# Fitting an antibody to the edge of a phage protein

How does an antibody grip a strand in which greasy side chains sit right beside acidic ones? It has to satisfy backbone hydrogen bonds, cover hydrophobic surface and accommodate charge, all in a small space. That is the problem posed by this putative phage protein from Xenorhabdus bovienii.

The target: MKSLTLTIQKIIDIAKFAGLHIENQEIDTNAEFIIRKDVDVLQDDGSVYTGLVVFDAEYPEEGAMPIE

The starting antibody Fv: VH: EVQLVESGPALVKPTQTLTLTCSFSGFSLSDSYVAVSWIRQPPGKALEWLALIQIDDDDDYITYSSSLKTRLTISKDTSKSQVVLTMTNMDPVDTATYYCARLAYIYSSGELVPYLWGRGTLVTVSS VL: QPVLTQPPSASGTPGQRVTISCSGSSSIIAINGISWYQQVPGTAPKLLIYGNNKRASGVPDRFSGSKSATSASLAISGLQSEDEADYYCAAYVKTGNPYTVFGGGTKLTVL

Predicted complex (target, then binder):
């Protein structure tokens, strides 16, 4: 599987599709996040998560967020 | 369960090229993000990092130890679930146990750290 | 390459607290997270601590880590005979092309 790239606008669209109300944003909705498969993440409690992980495409060093 | 196993020759003559294989079980290198390092340890001495490969879809990101980079090549063989290290022009000072390790991201910082290590393979370089 | 410096040896008696230092330039220690590895003779290294102070799964809470601008420390409280091992600090450096640097190692003897 290829990595999946989402703009902030697309993330907002998904949230609205899910029925969430999204207030006015003052951020670049073209900024991108990347979802990668089978990424290993050492969590704060010492456990290892392996699965889908979201990164900020421009600043991946800001962290790795499990989404499963 | 994910496991890593190093394989290669136990004995290499000076000037020869060493080829080491890190074999993975419990996951596929295809369609996955995987980060792997090679680390060596001469008998009775400290750990020395050699190389990193980050496998991400169609792209591989590779870094080598600056002092050894002209002698090292790291690559992947996805069909065999393997990462391969070659080291040219071997010398007796390169006698060491060679480890491969899978790296994980640290949630809070996004830094990579070796967390799953193979058992290592001893390579002796001797005439 | 940057250097992480550890004392070559440390010792303690069962039940005591020992610390192992890891020093280096602030451009390495202050900026990057420090991890710690235990290596029992004849075995591969095992991750103990990552992100300065987080314990890997299965690591007893008598192991703890801390860091300042130029130094990191591994502390072992309630020292036990099975803690006799070599200990390495490490950092992942990503200013430029990323790499891992290991400290020189500390041989811990339990008396």
């Amino acid at each position: 599987m290829k990595s999946l790239t989402l703009t902030i606008q697309k993330i907002i669209d998904i949230a609205k599709f899910a029925g969430l109300h999204i207030e006015n944003q003052e951020i670049d909705t073209n900024a991108e996040f990347i979802i990668r498969k089978d990424v290993d993440v050492l969590q704060d409690d010492g456990s290892v998560y392996t699965g889908l992980v979201v990164f900020d495409a421009e600043y991946p060093e800001e962290g790795a967020m499990p989404i499963e | 369960e994910v496991q890593l196993v190093e394989s290669g020759p136990a004995l290499v003559k000076p000037t020869q090229t060493l080829t080491l294989t890190c074999s993975f079980s419990g996951f596929s290198l295809s369609d996955s993000y995987v980060a792997v390092s090679w680390i060596r340890q001469p008998p009775g001495k400290a750990l020395e990092w050699l190389a990193l490969i980050q496998i991400d879809d169609d792209d591989d990101y590779i870094t080598y130890s600056s002092s050894l980079k002209t002698r090292l090549t790291i690559s992947k063989d996805t069909s065999k679930s393997q990462v391969v290290l070659t080291m040219t022009n071997m010398d007796p000072v390169d006698t060491a146990t060679y480890y491969c390790a899978r790296l994980a991201y640290i949630y809070s910082s996004g830094e990579l750290v070796p967390y799953l290590w193979g058992r290592g393979t001893l390579v002796t370089v001797s005439s | 390459q940057p250097v992480l410096t550890q004392p070559p040896s440390a010792s303690g008696t069962p039940g005591q607290r020992v610390t192992i230092s890891c020093s280096g330039s602030s451009s390495i220690i202050a900026i990057n997270g420090i991890s710690w590895y235990q290596q029992v003779p004849g075995t591969a290294p095992k991750l103990l601590i990552y992100g300065n102070n987080k314990r890997a799964s299965g690591v007893p809470d008598r192991f703890s880590g801390s860091k300042s601008a130029t130094s990191a420390s591994l502390a072992i409280s309630g020292l036990q005979s099975e803690d006799e091992a070599d200990y390495y600090c490490a950092a992942y450096v990503k200013t430029g092309n990323p790499y891992t640097v290991f400290g020189g190692g500390t041989k811990l003897t339990v008396l």

Structures and outcomes here come from structure prediction, not measurement, and real binding may differ. Antibody residues carry H: or L: for the heavy or light chain, target residues have no prefix, and numbering runs sequentially along each chain. Each mutant is made from, and compared with, the best design so far, called the working design.

## The light-chain framework and the tip of CDR-H3

Is predicted binding lower or higher after L:Tyr50Thr? Lower. This framework tyrosine rests against Leu42 and Gly46 and hydrogen-bonds to the backbone of Gln43 and Gly46. Threonine keeps a hydroxyl but probably cannot reach as far, and the mutant has no reliably modelled pose.

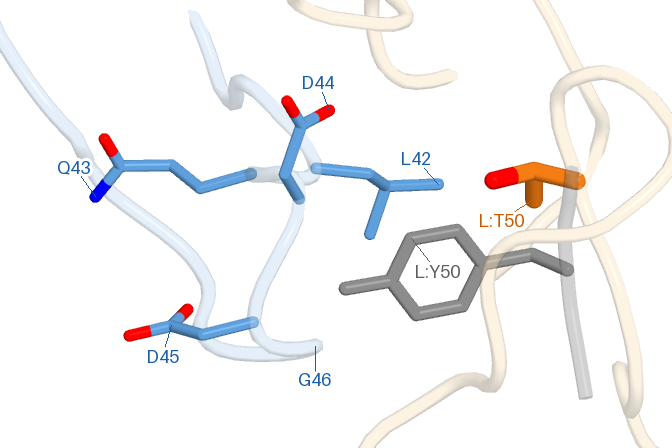
L:Tyr50Thr beside target residues Leu42 to Gly46, with the old side chain gray, the new one orange and the target's residues blue. Here and below, any dashes link polar atoms that lie close in one sampled model; some don't hold up in repeat predictions, and the text doesn't count them.

True or false: with L:Tyr50Ser, the antibody is expected to bind less well than the working design. True, and again the pose is uncertain. Both short alcohols fall behind, suggesting that the ring matters for covering Leu42 and carrying the hydroxyl to the target's backbone. L:Tyr50 stays.

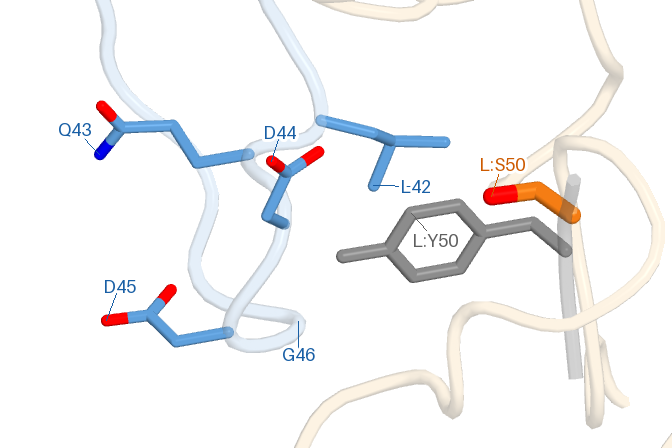
L:Tyr50Ser beside Leu42, Gln43, Asp44, Asp45 and Gly46.

Is the H:Ser109Thr mutant predicted to bind less well? No, it binds better in the model and becomes the working design. Serine at this CDR-H3 position only grazes Glu61, Glu62 and Gly63, and threonine adds just a brush with Pro60. Elsewhere, H:Val113 now packs against Leu42. The branched side chain may steady the loop, since its own contacts explain little.

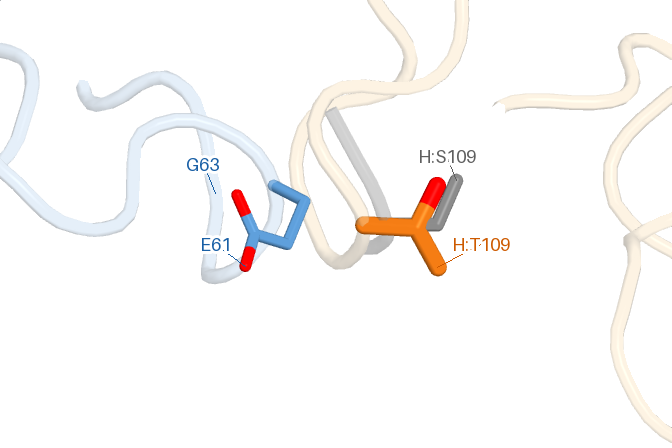
H:Ser109Thr near Glu61 and Gly63.

Does predicted binding fall or rise after H:Ser108Thr and H:Gly110Ser together? It falls, and no dependable pose emerges. The original residues flank H:Thr109 and only skim the stretch from Pro60 to Ala64. Losing glycine's flexibility or adding a branch could strain the loop, but the two edits cannot be judged separately.

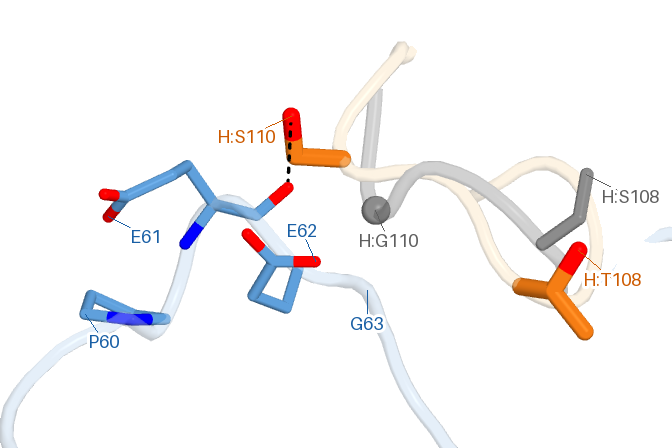
H:Ser108Thr and H:Gly110Ser near Pro60, Glu61, Glu62 and Gly63.

## CDR-H1 and the flanks of CDR-H3

True or false: H:Tyr115Asp weakens predicted binding. True, and by a wide margin. This CDR-H3 tyrosine hydrogen-bonds to Asp40 and lies against both Asp40 and Val48. The mutant cannot be placed with confidence, plausibly because aspartate removes that cover and brings a negative charge up to Asp40.

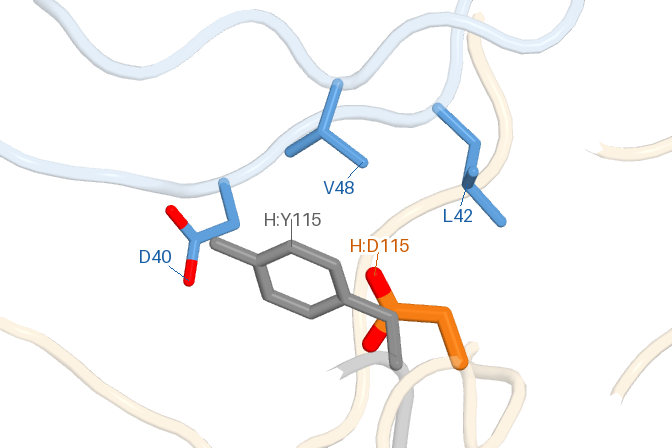
H:Tyr115Asp with Asp40, Leu42 and Val48.

Is the H:Ser30Met mutant expected to bind less well than the working design? No, about as well. Neither side chain at this CDR-H1 position makes lasting contact with the target, so methionine's hydrophobic surface apparently has nothing to cover. Serine stays.

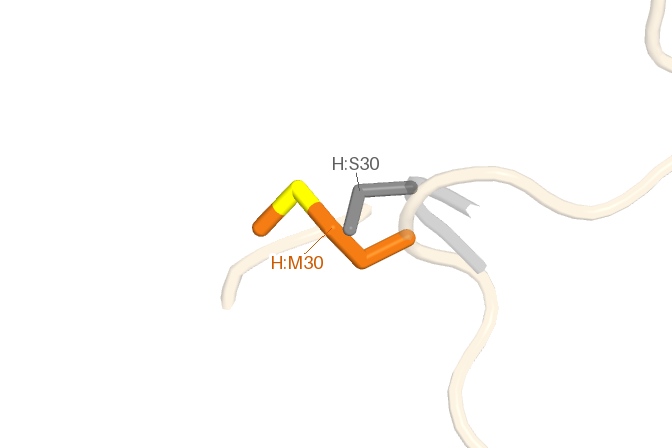
H:Ser30Met, with no target residue close enough to be drawn.

Is computed binding lower or higher after H:Tyr105Gln? Much lower, with no trustworthy pose. This CDR-H3 residue pairs its backbone with Asp40 and Leu42, like a strand in a sheet, while its ring packs against Val39, Phe55 and Ala64. A flexible, polar amide probably suits that greasy patch poorly.

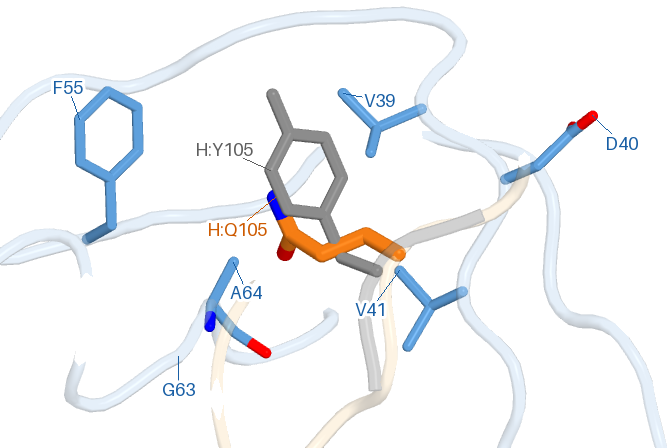
H:Tyr105Gln among Val39, Asp40, Val41, Phe55, Gly63 and Ala64.

True or false: with H:Ser32Thr, the antibody is predicted to bind less well. True. Both side chains sit against Asp38 from CDR-H1, but the more distant contact between H:Val113 and Leu42 disappears. The extra methyl may shift how the antibody sits, though the local contacts offer no explanation.

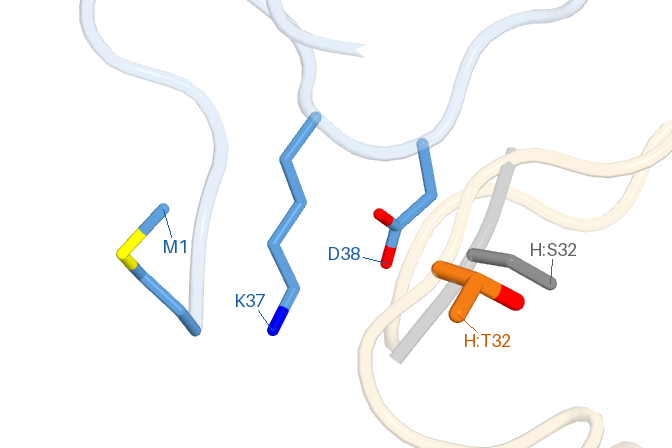
H:Ser32Thr near Met1, Lys37 and Asp38.

Does the mutant combining H:Ser32Tyr and H:Tyr115Lys bind less well in the model? Yes, less well. H:Tyr32 reaches beyond Asp38 to Lys37, Val39 and Thr50, and its backbone hydrogen-bonds to Lys2. H:Lys115 forms a salt bridge with Asp40 and touches Leu42 instead of Val48. However, H:Tyr105 loses Val39 and Phe55, and H:Asp56 loses its salt bridge with Arg36. The new contacts seem to cost established ones, although neither edit can be blamed alone.

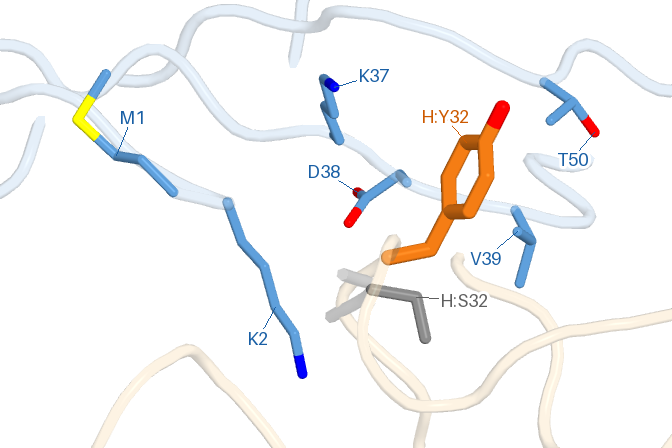
H:Ser32Tyr with Met1, Lys2, Lys37, Asp38, Val39 and Thr50.

Is predicted binding lower or higher after H:Tyr105Val? Neither; it is essentially the same, and tyrosine is kept. Valine preserves the backbone pairing with Asp40 and Leu42 and still touches Ala64, trading Val39 and Phe55 for Val41. Set beside glutamine, this suggests the position needs a hydrophobic, strand-friendly residue, not necessarily a ring.

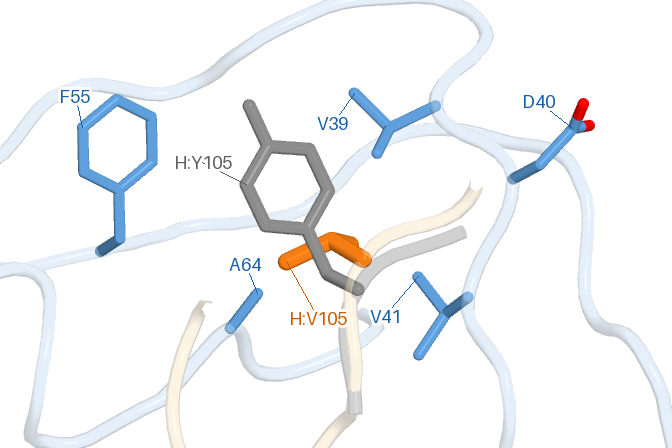
H:Tyr105Val among Val39, Asp40, Val41, Phe55 and Ala64.

True or false: H:Ala104Thr lowers expected binding. True, and sharply, leaving the pose uncertain. Alanine tucks against Asp40 and Leu42, right next to the paired backbone of H:Tyr105. There is probably no room for a branched side chain, which could push the strands apart.

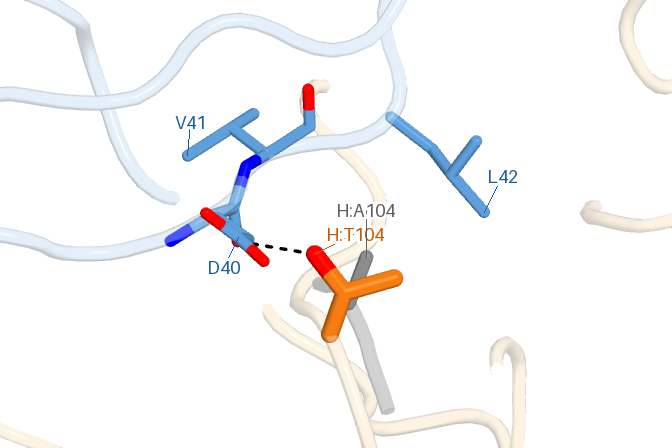
H:Ala104Thr against Asp40, Val41 and Leu42.

## The CDR-H3 strand and the surrounding loops

Is the mutant with H:Ser108Tyr and L:Arg55Lys predicted to bind less well? No, about equally, and neither edit is kept. Where serine grazed Glu62 and Gly63, H:Tyr108 packs on Met65 and makes a backbone hydrogen bond with Ala64. H:Tyr107 loses its own bond to Ala64, so this looks like an exchange. In CDR-L2, lysine remains as marginal to Asp45 and Gly46 as arginine was.

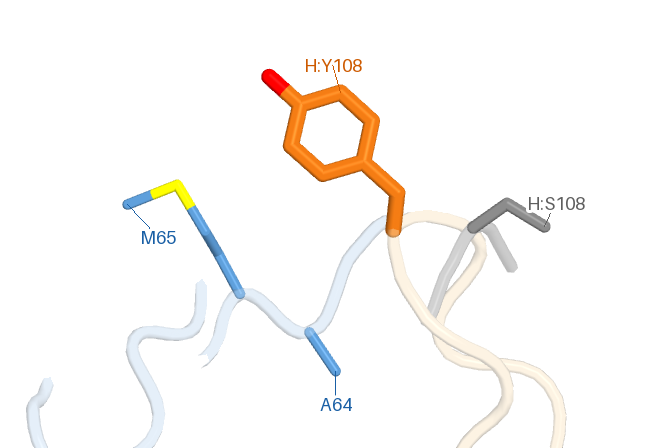
H:Ser108Tyr beside Ala64 and Met65.

Is computed binding lower or higher after H:Tyr107Glu? Much higher, and this mutant becomes the working design. Like tyrosine, glutamate packs on Val41 and Pro66 and pairs its backbone with Leu42 and Ala64. It adds packing on Gln43 and a hydrogen bond to the backbone of Asp44, despite coming close to that residue's negative charge. A slender chain with a polar tip may fit here better than a ring.

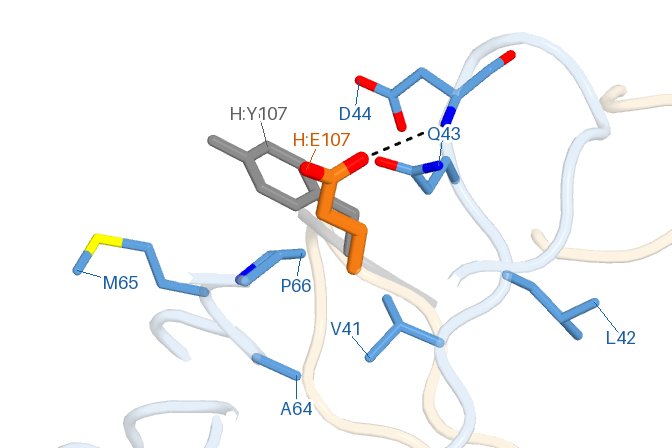
H:Tyr107Glu with Val41 to Asp44 and Ala64 to Pro66.

True or false: with L:Ala56Phe, predicted binding falls below that of the working design. False; it is about level, so the edit is not adopted. Alanine in CDR-L2 hardly reaches Gly46, whereas phenylalanine covers Leu42 and Val48. Meanwhile H:Ser32 lets go of Asp38 and H:Leu29 loses its backbone hydrogen bond to Lys2, which may offset the gain.

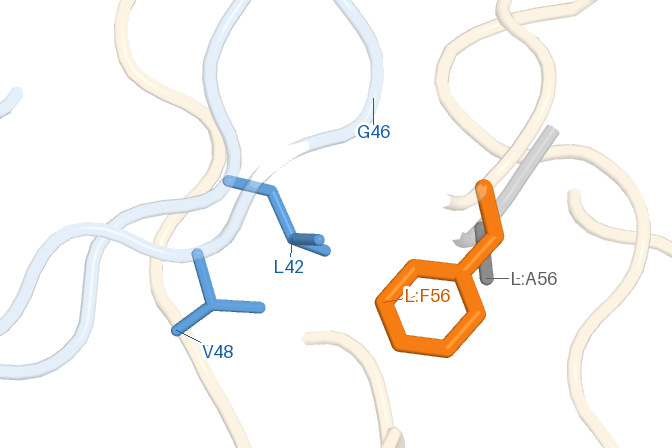
L:Ala56Phe with Leu42, Gly46 and Val48.

Is a mutant pairing L:Ala56Phe with L:Lys94Arg expected to bind less well? No, better, and both edits enter the working design. Phenylalanine again covers Leu42 and Val48. In CDR-L3, lysine only brushed Pro60, while arginine lies against the acidic Glu61, though without a salt bridge. H:Asp58 also gains a salt bridge with Lys2. Since phenylalanine alone changes little, arginine appears to make the difference, by itself or through the combination.

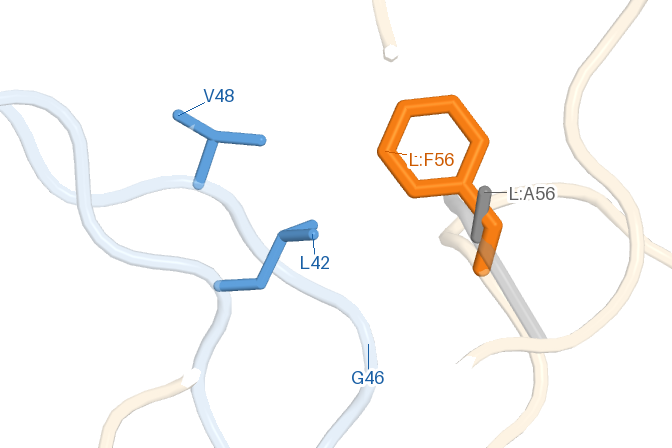
L:Ala56Phe, one of the paired edits, with Leu42, Gly46 and Val48.

Is predicted binding lower or higher after H:Thr109Ile? Lower. Both residues merely skim Pro60, Glu61 and Gly63, and the distant bridge from H:Asp58 to Lys2 is lost. Isoleucine is branched too, so branching alone is not enough. Threonine's smaller size or hydroxyl may suit these polar surroundings, but the contacts do not settle it.

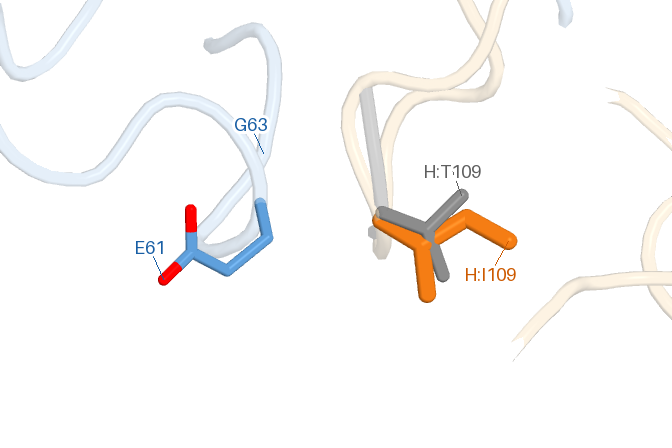
H:Thr109Ile near Glu61 and Gly63.

True or false: H:Asp31Glu with H:Tyr115Phe reduces modelled binding. False; it is about unchanged, and neither edit is kept. In CDR-H1, aspartate hydrogen-bonds to the Met1 backbone and packs on Lys37, while glutamate only grazes them. H:Phe115 gives up the hydrogen bond to Asp40 but still packs on Asp40 and Val48, suggesting that the ring matters more than the hydroxyl.

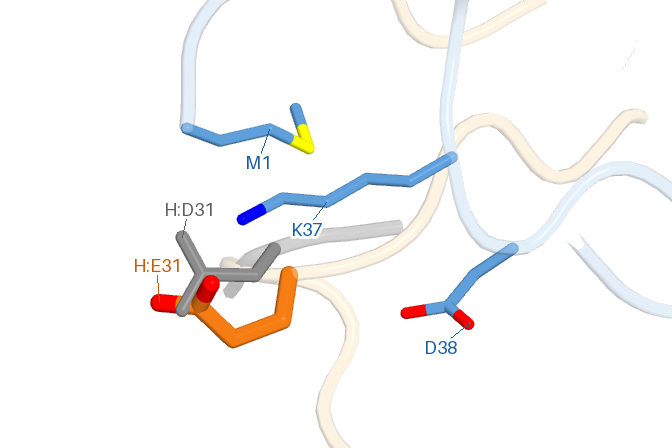
H:Asp31Glu near Met1, Lys37 and Asp38.

Is the mutant with H:Glu107Arg and L:Arg55Pro predicted to bind less well? No, about as well, so the working design stands. H:Arg107 keeps the packing on Val41 and Pro66 and the backbone pairing, hydrogen-bonds to Gln43, and removes the like charge beside Asp44. L:Pro55, like the arginine it replaces, scarcely meets Asp45 and Gly46. Unless the edits offset each other, shape seems to matter more than charge at H:107.

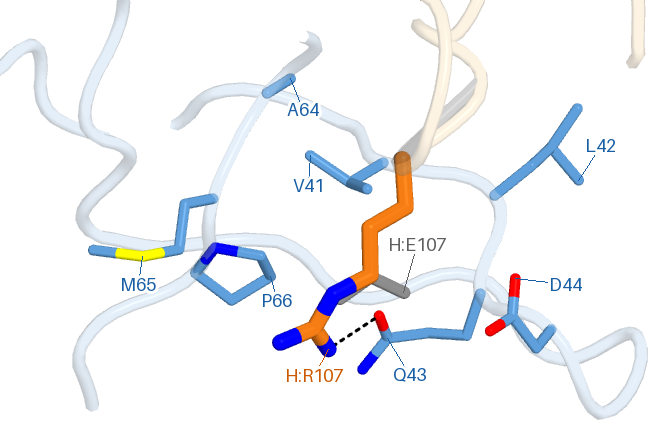
H:Glu107Arg with Val41 to Asp44 and Ala64 to Pro66.

## The whole interface

The best design carries H:Tyr107Glu, H:Ser109Thr, L:Ala56Phe and L:Lys94Arg. It is predicted to bind far better than the starting antibody, with a confidently modelled interface.

Its sequence: VH: EVQLVESGPALVKPTQTLTLTCSFSGFSLSDSYVAVSWIRQPPGKALEWLALIQIDDDDDYITYSSSLKTRLTISKDTSKSQVVLTMTNMDPVDTATYYCARLAYIESTGELVPYLWGRGTLVTVSS VL: QPVLTQPPSASGTPGQRVTISCSGSSSIIAINGISWYQQVPGTAPKLLIYGNNKRFSGVPDRFSGSKSATSASLAISGLQSEDEADYYCAAYVRTGNPYTVFGGGTKLTVL

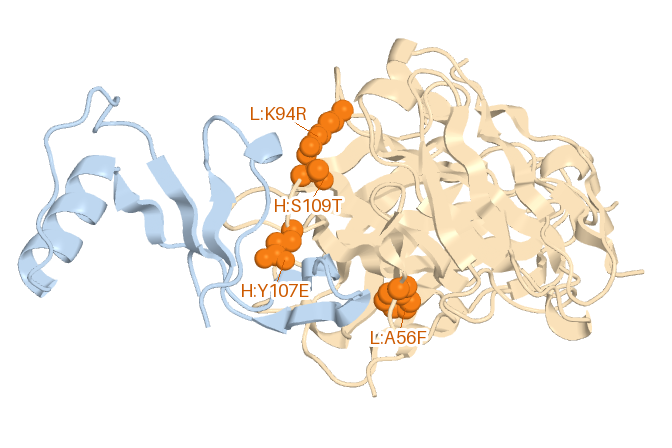
The final complex, with the target pale blue, the antibody pale orange and the side chains that differ from the start shown as orange spheres.

The predictions favor a CDR-H3 whose backbone pairs with Asp40, Leu42 and Ala64. Along it, they favor a small alanine at H:104, hydrophobic tyrosine or valine at H:105, a long, flexible polar residue at H:107, and threonine at H:109. Around Leu42 and Val48 they favor aromatic cover from L:Tyr50 and a ring at H:115, with L:Phe56 helping when accompanied by L:Arg94 against Glu61.

The best model also matches charges, with H:Arg102 meeting Asp40, H:Asp56 meeting Arg36 and H:Asp58 meeting Lys2, although none of these antibody positions was edited. The predictions disfavor shortening L:Tyr50, enlarging H:Ala104 or H:Ser32, and placing glutamine at H:105, isoleucine at H:109 or an acid at H:115, where it would face Asp40.